# Nanobody substitutions against Xylan 1

The target is Xylan 1, a bacterial protein.

Target sequence: MLEFAEVPRDVAILDENGKPLKAGDHGRRYFEGPWVHKYQGKYYLSYSTGNTHQLCYAVGDSPYGPFTYKGVILTPVVGWTTHHSICEFKNKWYLFYHDSVPSGGKTWLRSIKVRELNYYPDGTIVTMNGME

Starting nanobody, numbered sequentially along the chain: QVQLQESGGGLVQAGGSLRLSCAASGSLEDAPAAGWYRQAPGKQRELVAAIIFNGGTEYANSVKGRFTISRDNAANTVYLQMNSLKPEDTAVYYCNVHIMSETGELDAYWGQGTQVTVSS

This is the structural model for those sequences.
Amino acid sequence: MLEFAEVPRDVAILDENGKPLKAGDHGRRYFEGPWVHKYQGKYYLSYSTGNTHQLCYAVGDSPYGPFTYKGVILTPVVGWTTHHSICEFKNKWYLFYHDSVPSGGKTWLRSIKVRELNYYPDGTIVTMNGME
Amino acid sequence: QVQLQESGGGLVQAGGSLRLSCAASGSLEDAPAAGWYRQAPGKQRELVAAIIFNGGTEYANSVKGRFTISRDNAANTVYLQMNSLKPEDTAVYYCNVHIMSETGELDAYWGQGTQVTVSS
């Protein structure tokens, strides 16, 4: 998250009906590690769901929201992935992330991972398997 | 196939400095990410520092403020400046580079490693 200037602390992620996701919706709600990128005129907020270990995203018309939940970018990795970025390089989009194992009292190794991020024609993101 | 060659390791007293270099046999212009990893005896390999094409960097907490990663695409080289070295930094250091192929696929390359030994 250190790579962008401002993220609203209380950003609400809306469901398909325009209602805020509930705090107990651990598979979809925002937990940490936010990133915003712009793709084809829309703003994509991507984030970690925390204890469910996913990177998910929501889409809006403004960098400040509102954002509507749209899906999973990356399914669970080995460890906990909280820092990520999504950047365009030479006309292709890439996901930069880490895999690491949550501490059980020991230091565990992180590895930077770089994978091409792909979009369907409707702008939704092709989900990636974090165990690949 | 791109080959990576690390250099600059050696024996140094605690508090000293070393600069590691990772020379690529091919162009780094198509490399969105590069990093340095280390592996101490009996330990798993760990990320030390990473740099992406737009200058963004990340560091392991244990080295933040002491180590600096950089890259020089004109020289096809990735660097790690290591200052205020501690005995705990003793390890084999490996360079890693991700390079986009002509077909747009990413391939990861690793060097063979360079030994850094920090004496107390």

All structures and binding effects described here are computed predictions, not laboratory measurements.

## Step 1: A108E

Binder A108, in CDR3, has no lasting contact with the target. Replacing it with glutamate is predicted to strengthen binding, and A108E enters the baseline, the best design so far. E108 finds no steady partner either, so the contacts do not explain the gain.

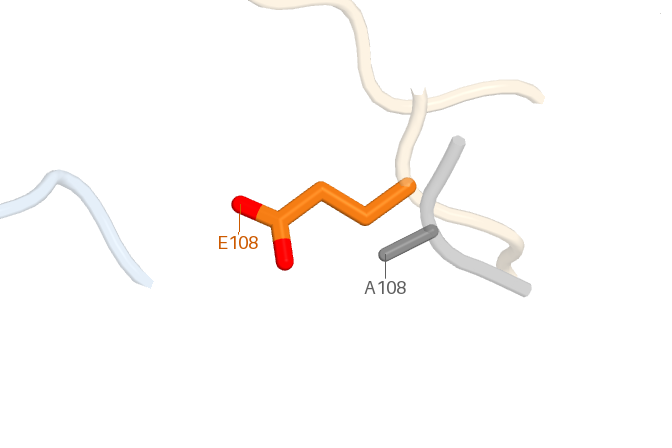
A108E is shown with the old side chain gray and the new one orange, and no target residue (blue in other close-ups) is near enough to draw. Throughout, dashed lines are the polar contacts of just the one model drawn; the text goes by what most predictions agree on, which may be fewer bonds.

## Step 2: A50F

In CDR2, A50 rests against target I112. Phenylalanine here scores about level with the baseline, so alanine stays. F50 touches target V114 as well as I112, and framework Q44 picks up target L109. The cost of accommodating the ring may offset the added contact.

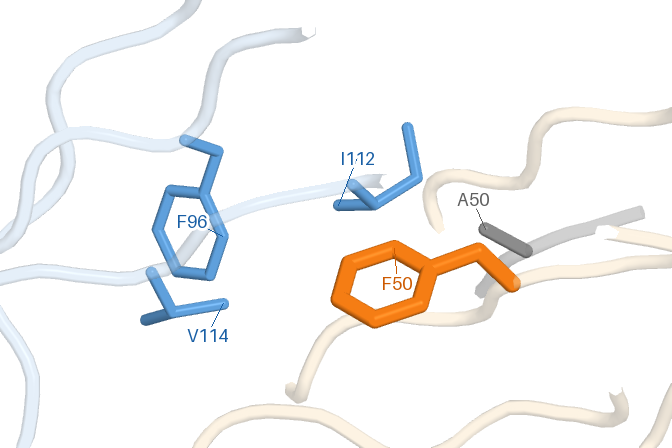
A50F is shown with target F96, I112 and V114.

## Step 3: A33M/I52Q/M100F/L106W

A33 in CDR1 and I52 in CDR2 both lie against target F96. In CDR3, M100 meets target K90 and K92, while L106 covers target Y94, V114 and R115. The calculation strongly disfavors the combination, and it is dropped.

The variant cannot be placed reliably on the target, leaving no new contacts to read. Enlarging three side chains while putting a polar amide beside target F96 may spoil the fit, but no single substitution can be blamed.

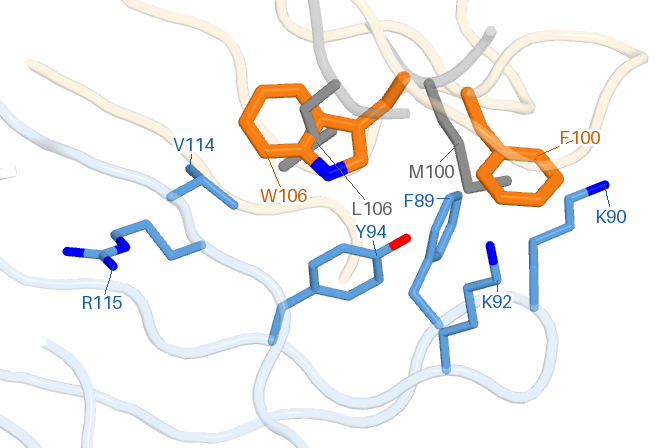
M100F and L106W are shown with target F89, K90, K92, Y94, V114 and R115.

## Step 4: I52V/N54Y/E58R/L106N

Within CDR2, I52 contacts target F96, N54 grazes target C87, and E58 lies against target H98 and hydrogen-bonds to it. Binder L106 sits on target Y94, V114 and R115. The result is a large predicted loss, and the baseline stands.

No dependable binding mode emerges. Valine and asparagine both offer less nonpolar surface than the residues they replace, and arginine reverses a charge in the vicinity of target R110. Any of these could contribute, as could the bulky new tyrosine.

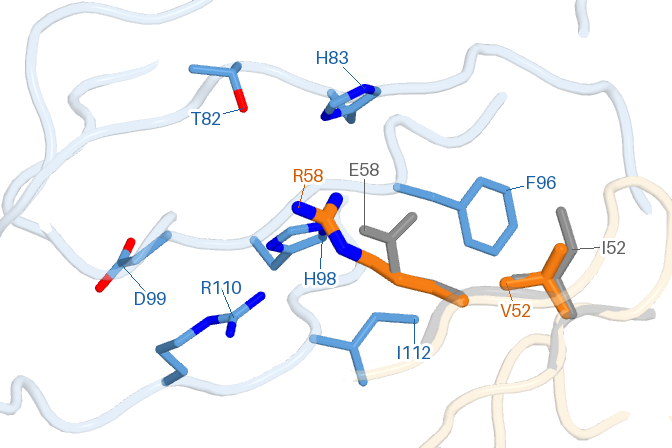
E58R and I52V are laid onto the baseline pose, with target T82, H83, F96, H98, D99, R110 and I112.

## Step 5: F53H/N54M/N96Y/H98M

F53 in CDR2 nestles among target C87, E88, F89 and F96, and its neighbor N54 just reaches C87. In CDR3, N96 has no steady partner, and the binder's own H98 touches target V114. This set scores far below the baseline and is discarded.

The modelled complex is too uncertain to interpret. One plausible cause is that histidine, smaller and more polar than phenylalanine, suits the aromatic patch at target F89 and F96 less well, although the step does not isolate F53H.

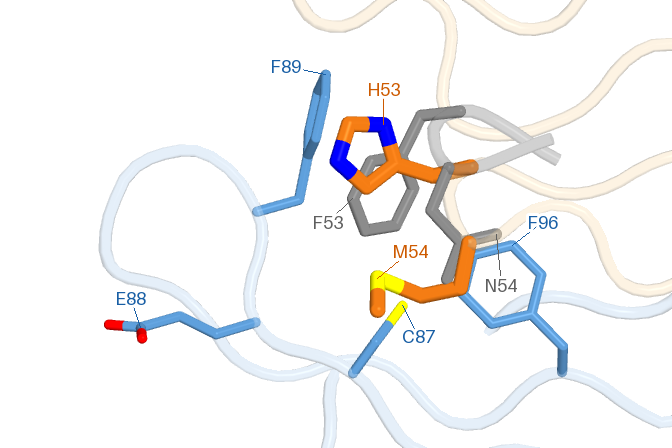
F53H and N54M are shown with target C87, E88, F89 and F96.

## Step 6: P32L

P32, in CDR1, leans on target F89 and F96. Leucine is favored by the calculation and is carried forward.

L32 keeps both partners and extends to target Y94 and V114. Elsewhere, binder Q44 gains target L109 and binder M100 gains target F89, while a backbone hydrogen bond from binder E29 to target K90 disappears. The longer, branched side chain probably fills this hydrophobic patch more completely than the compact proline ring.

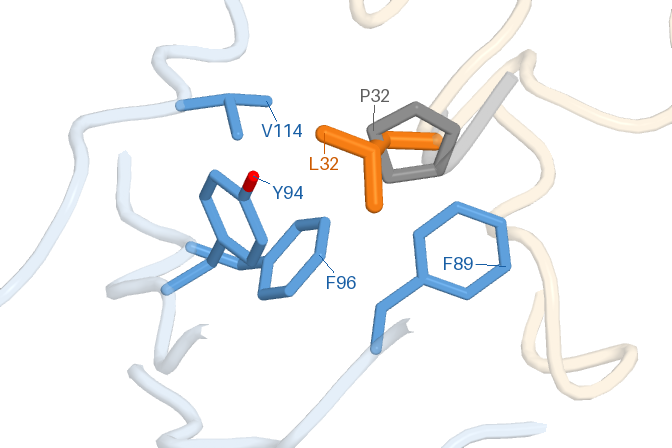
P32L is shown with target F89, Y94, F96 and V114.

## Step 7: D30E/L32S/G55D/L106N

In CDR1, D30 forms a salt bridge with target K90, and L32 spans target F89, Y94, F96 and V114. G55 in CDR2 has no stable contact, while binder L106 meets target Y94, V114 and R115. Together the substitutions are predicted to weaken binding greatly, and none is kept.

The prediction settles on no trustworthy arrangement. Trading both leucines for small polar residues likely strips nonpolar cover from target Y94 and V114, though the acidic substitutions may also matter.

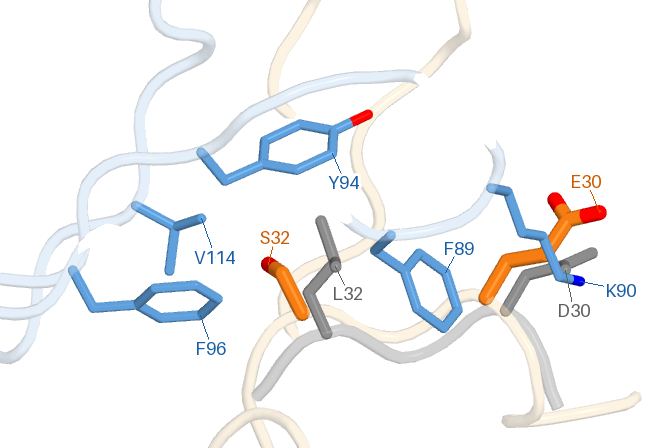
L32S and D30E are laid onto the baseline pose, with target F89, K90, Y94, F96 and V114.

## Step 8: M100L

M100 in CDR3 now lies against target F89 and K90. Leucine brings a predicted gain and joins the baseline. L100 retains only the F89 contact, so the benefit does not come from touching more residues. A less flexible hydrophobic side chain may simply settle against the ring at lower cost.

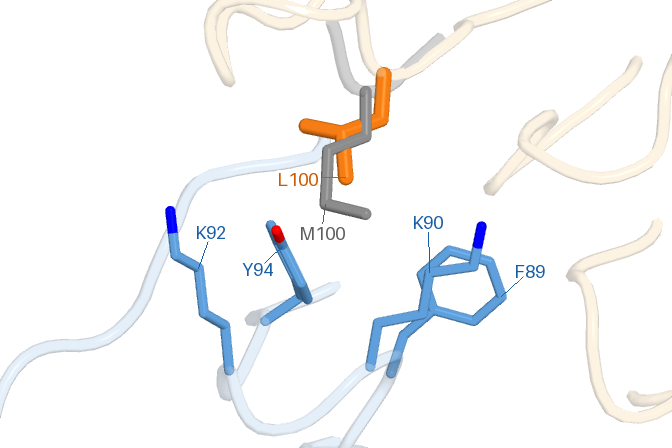
M100L is shown with target F89, K90, K92 and Y94.

## Step 9: E58S

In the current baseline, binder E58 rests on target H98. Serine leaves predicted binding essentially unchanged, and glutamate is retained. S58 only brushes the histidine, which suggests that this CDR2 contact contributes little.

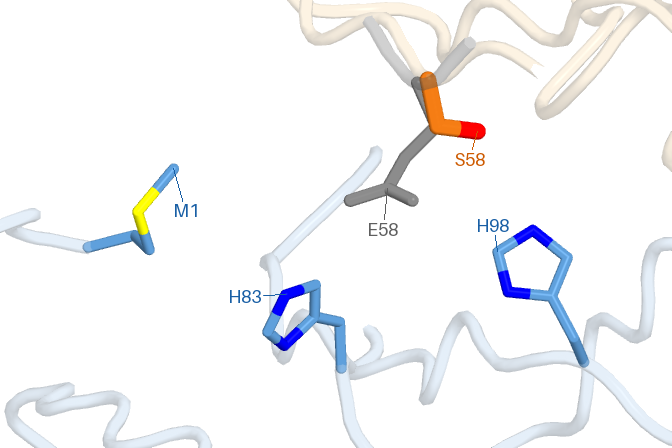
E58S is shown with target M1, H83 and H98.

## Step 10: E29D/E58S/H98Y/I99L

E29 in CDR1 skims target F89, and binder E58 contacts target H98. In CDR3, the binder's H98 lies on target V114, and I99 has no steady partner. The variant scores below the baseline and is set aside.

Y98 keeps target V114 and adds a hydrogen bond to the backbone of target I112, while framework L47 gains target S111. D29 still skims target F89, S58 lightly touches target M1 and H98, and L99 stays out of steady contact. The added interactions do not account for the loss. Since E58S alone is neutral, the cause probably lies in the other substitutions or their combination.

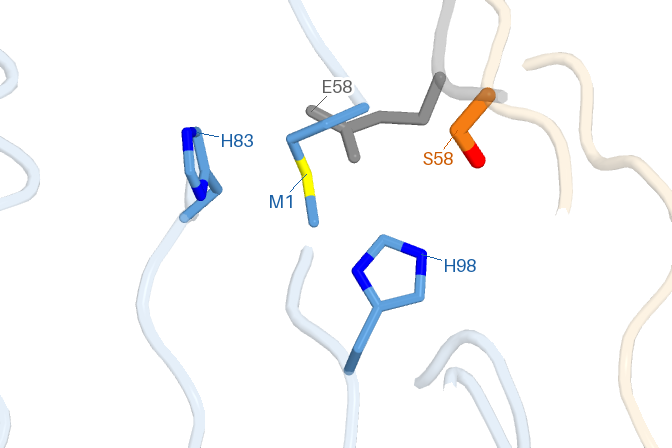
The E58S substitution of this set is shown with target M1, H83 and H98.

## Step 11: L106Y

L106 in CDR3 sits against target Y94 and V114. Tyrosine produces a large predicted loss, so leucine remains.

Y106 hydrogen-bonds to the backbone of target V114 and contacts V114 and R115, but it no longer touches target Y94. Binder F53 also gains target E88. The rigid, flat ring may be unable to fit beside Y94 as leucine does, and the new hydrogen bond apparently does not compensate.

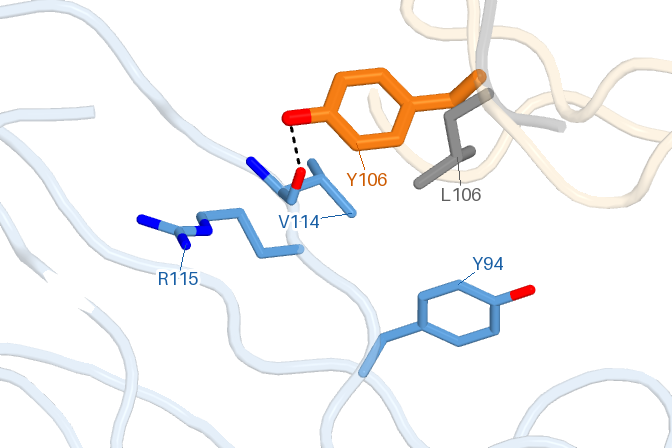
L106Y is shown with target Y94, V114 and R115.

## Step 12: L32P

Binder L32 touches target F89, Y94, F96 and V114, and this substitution restores the starting proline. The calculation disfavors it, and the baseline keeps leucine.

P32 reaches only target F89 and F96. Binder A33 gains contact with target F96, and binder G104 makes a backbone hydrogen bond to target K92. The result agrees with step 6 and supports the idea that leucine's longer reach matters here.

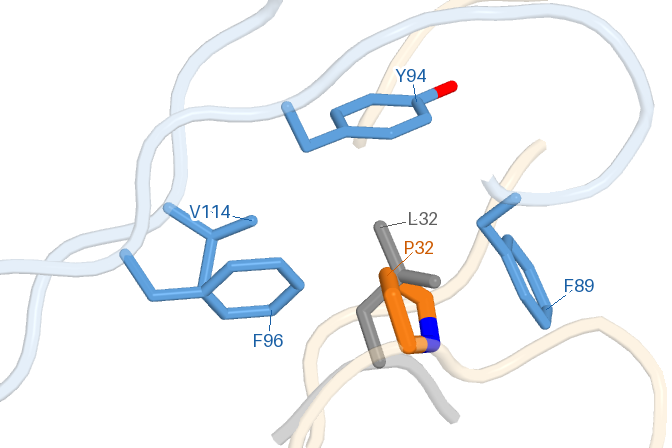
L32P is shown with target F89, Y94, F96 and V114.

## Step 13: E29D/D30N/A33L/G56L

In CDR1, E29 grazes target F89, D30 is salt-bridged to target K90, and A33 has only glancing contact with target F96, I112 and V114. G56 in CDR2 just reaches target M1. The set is predicted to strengthen binding, and all four substitutions pass into the baseline.

L33 presses against target F96, I112, K113 and V114, while binder L32 gives up V114. L56 finds target W35, N30 replaces the salt bridge with a hydrogen bond to target K90, and D29 remains marginal. The new leucines probably help by filling space that alanine and glycine leave open, but the individual contributions are not separated.

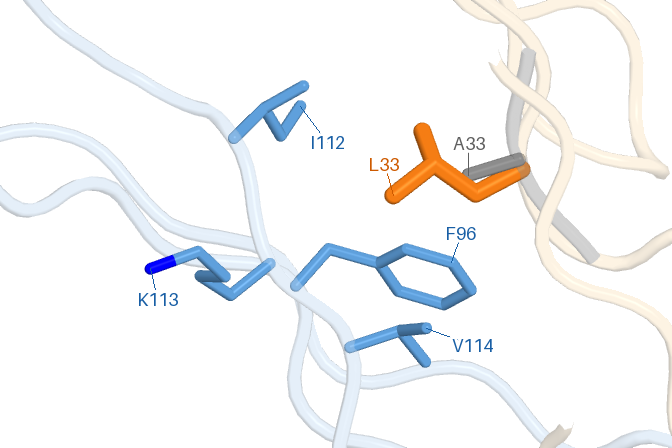
A33L is shown with target F96, I112, K113 and V114.

## Step 14: L106D

In this baseline, binder L106 contacts target Y94, V114 and R115. Aspartate is predicted to weaken binding and is not adopted.

D106 keeps just a faint contact with target V114. Across the interface, binder L32 and L33 both lose target F96, and L33 also loses target K113. A short, charged side chain seems poorly suited to this largely nonpolar spot, even with target R115 nearby.

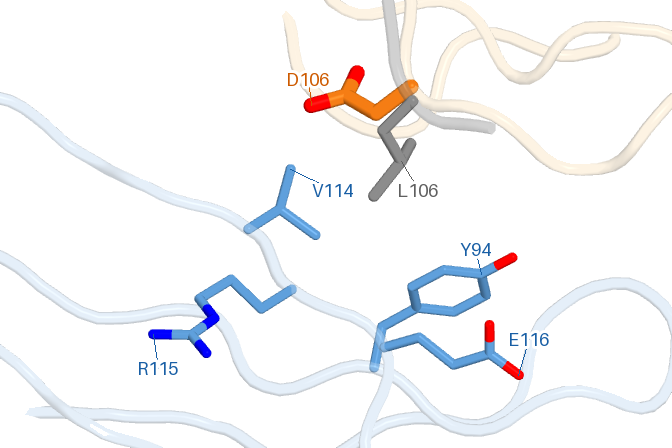
L106D is shown with target Y94, V114, R115 and E116.

## Step 15: L106E

The same leucine, lying on target Y94, V114 and R115, becomes glutamate. This scores below the baseline, which is unchanged.

E106 holds on to target V114 but forms no salt bridge with R115, and binder L33 loses target F96 and K113. The extra methylene restores some contact relative to aspartate, yet the carboxylate probably cannot stand in for leucine's hydrophobic tip.

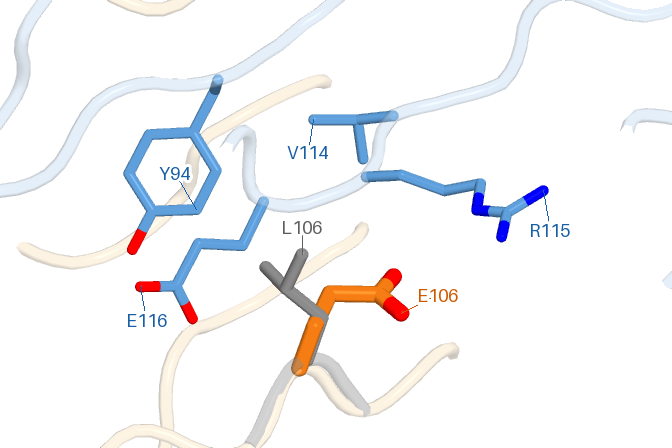
L106E is shown with target Y94, V114, R115 and E116.

## Step 16: L106Y

Tyrosine replaces binder L106, which touches target Y94, V114 and R115, this time with the step 13 substitutions present. It is strongly disfavored by the calculation, and leucine stays.

As in step 11, Y106 hydrogen-bonds to the backbone of target V114 and lies on V114 and R115 without reaching Y94. Binder L33 also loses target F96. The same result in both backgrounds points to a local mismatch in shape.

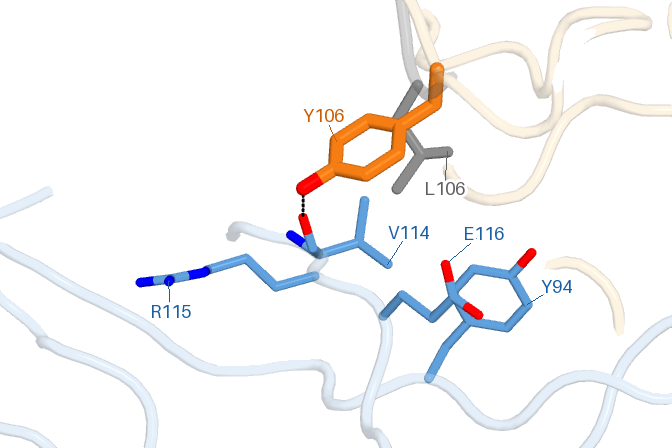
L106Y is shown with target Y94, V114, R115 and E116.

## Final design: E29D/D30N/P32L/A33L/G56L/M100L/A108E

The best design is the baseline set at step 13. It scores far above the starting nanobody, and its interface is predicted with confidence.

Final sequence: QVQLQESGGGLVQAGGSLRLSCAASGSLDNALLAGWYRQAPGKQRELVAAIIFNGLTEYANSVKGRFTISRDNAANTVYLQMNSLKPEDTAVYYCNVHILSETGELDEYWGQGTQVTVSS

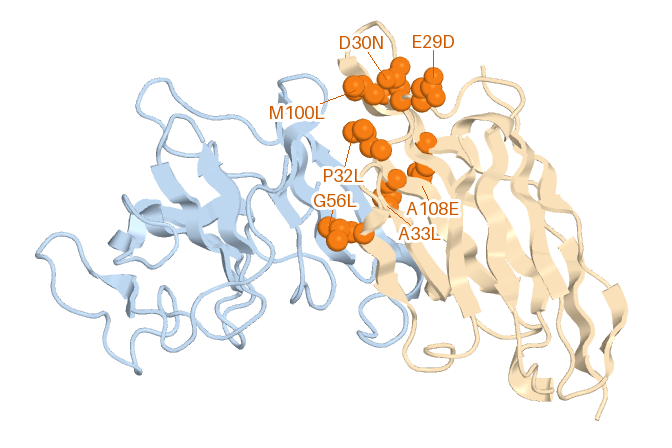
The whole final complex is shown with the target pale blue, the binder pale orange and the side chains that differ from the start as orange spheres.

## What the predictions favor against Xylan 1

The predictions favor hydrophobic cover over the target's strand residues F89, Y94, F96, I112 and V114. Leucine supplies it at binder positions 32, 100 and 106, each supported by single substitutions. L33 on the same surface and L56 on target W35 are favored only as part of a group. Binder I52 and F53 add nonpolar contact around target F96, and binder H98 touches target V114, though none is varied alone.

Polar contacts border this core: binder N30 hydrogen-bonds to target K90, framework Y37 to the backbone of target I112, and binder E58 to target H98. Position 58 also tolerates serine, and position 50 takes alanine or phenylalanine. Glutamate is preferred to alanine at 108 for no visible reason.

The calculations argue against proline at 32 and against tyrosine or an acidic residue at 106, all of which give up target Y94. They also disfavor the combinations that put polar side chains at 32, 52, 53 or 106. Close aliphatic fit appears to count for more on this surface than added aromatic bulk or an extra hydrogen bond.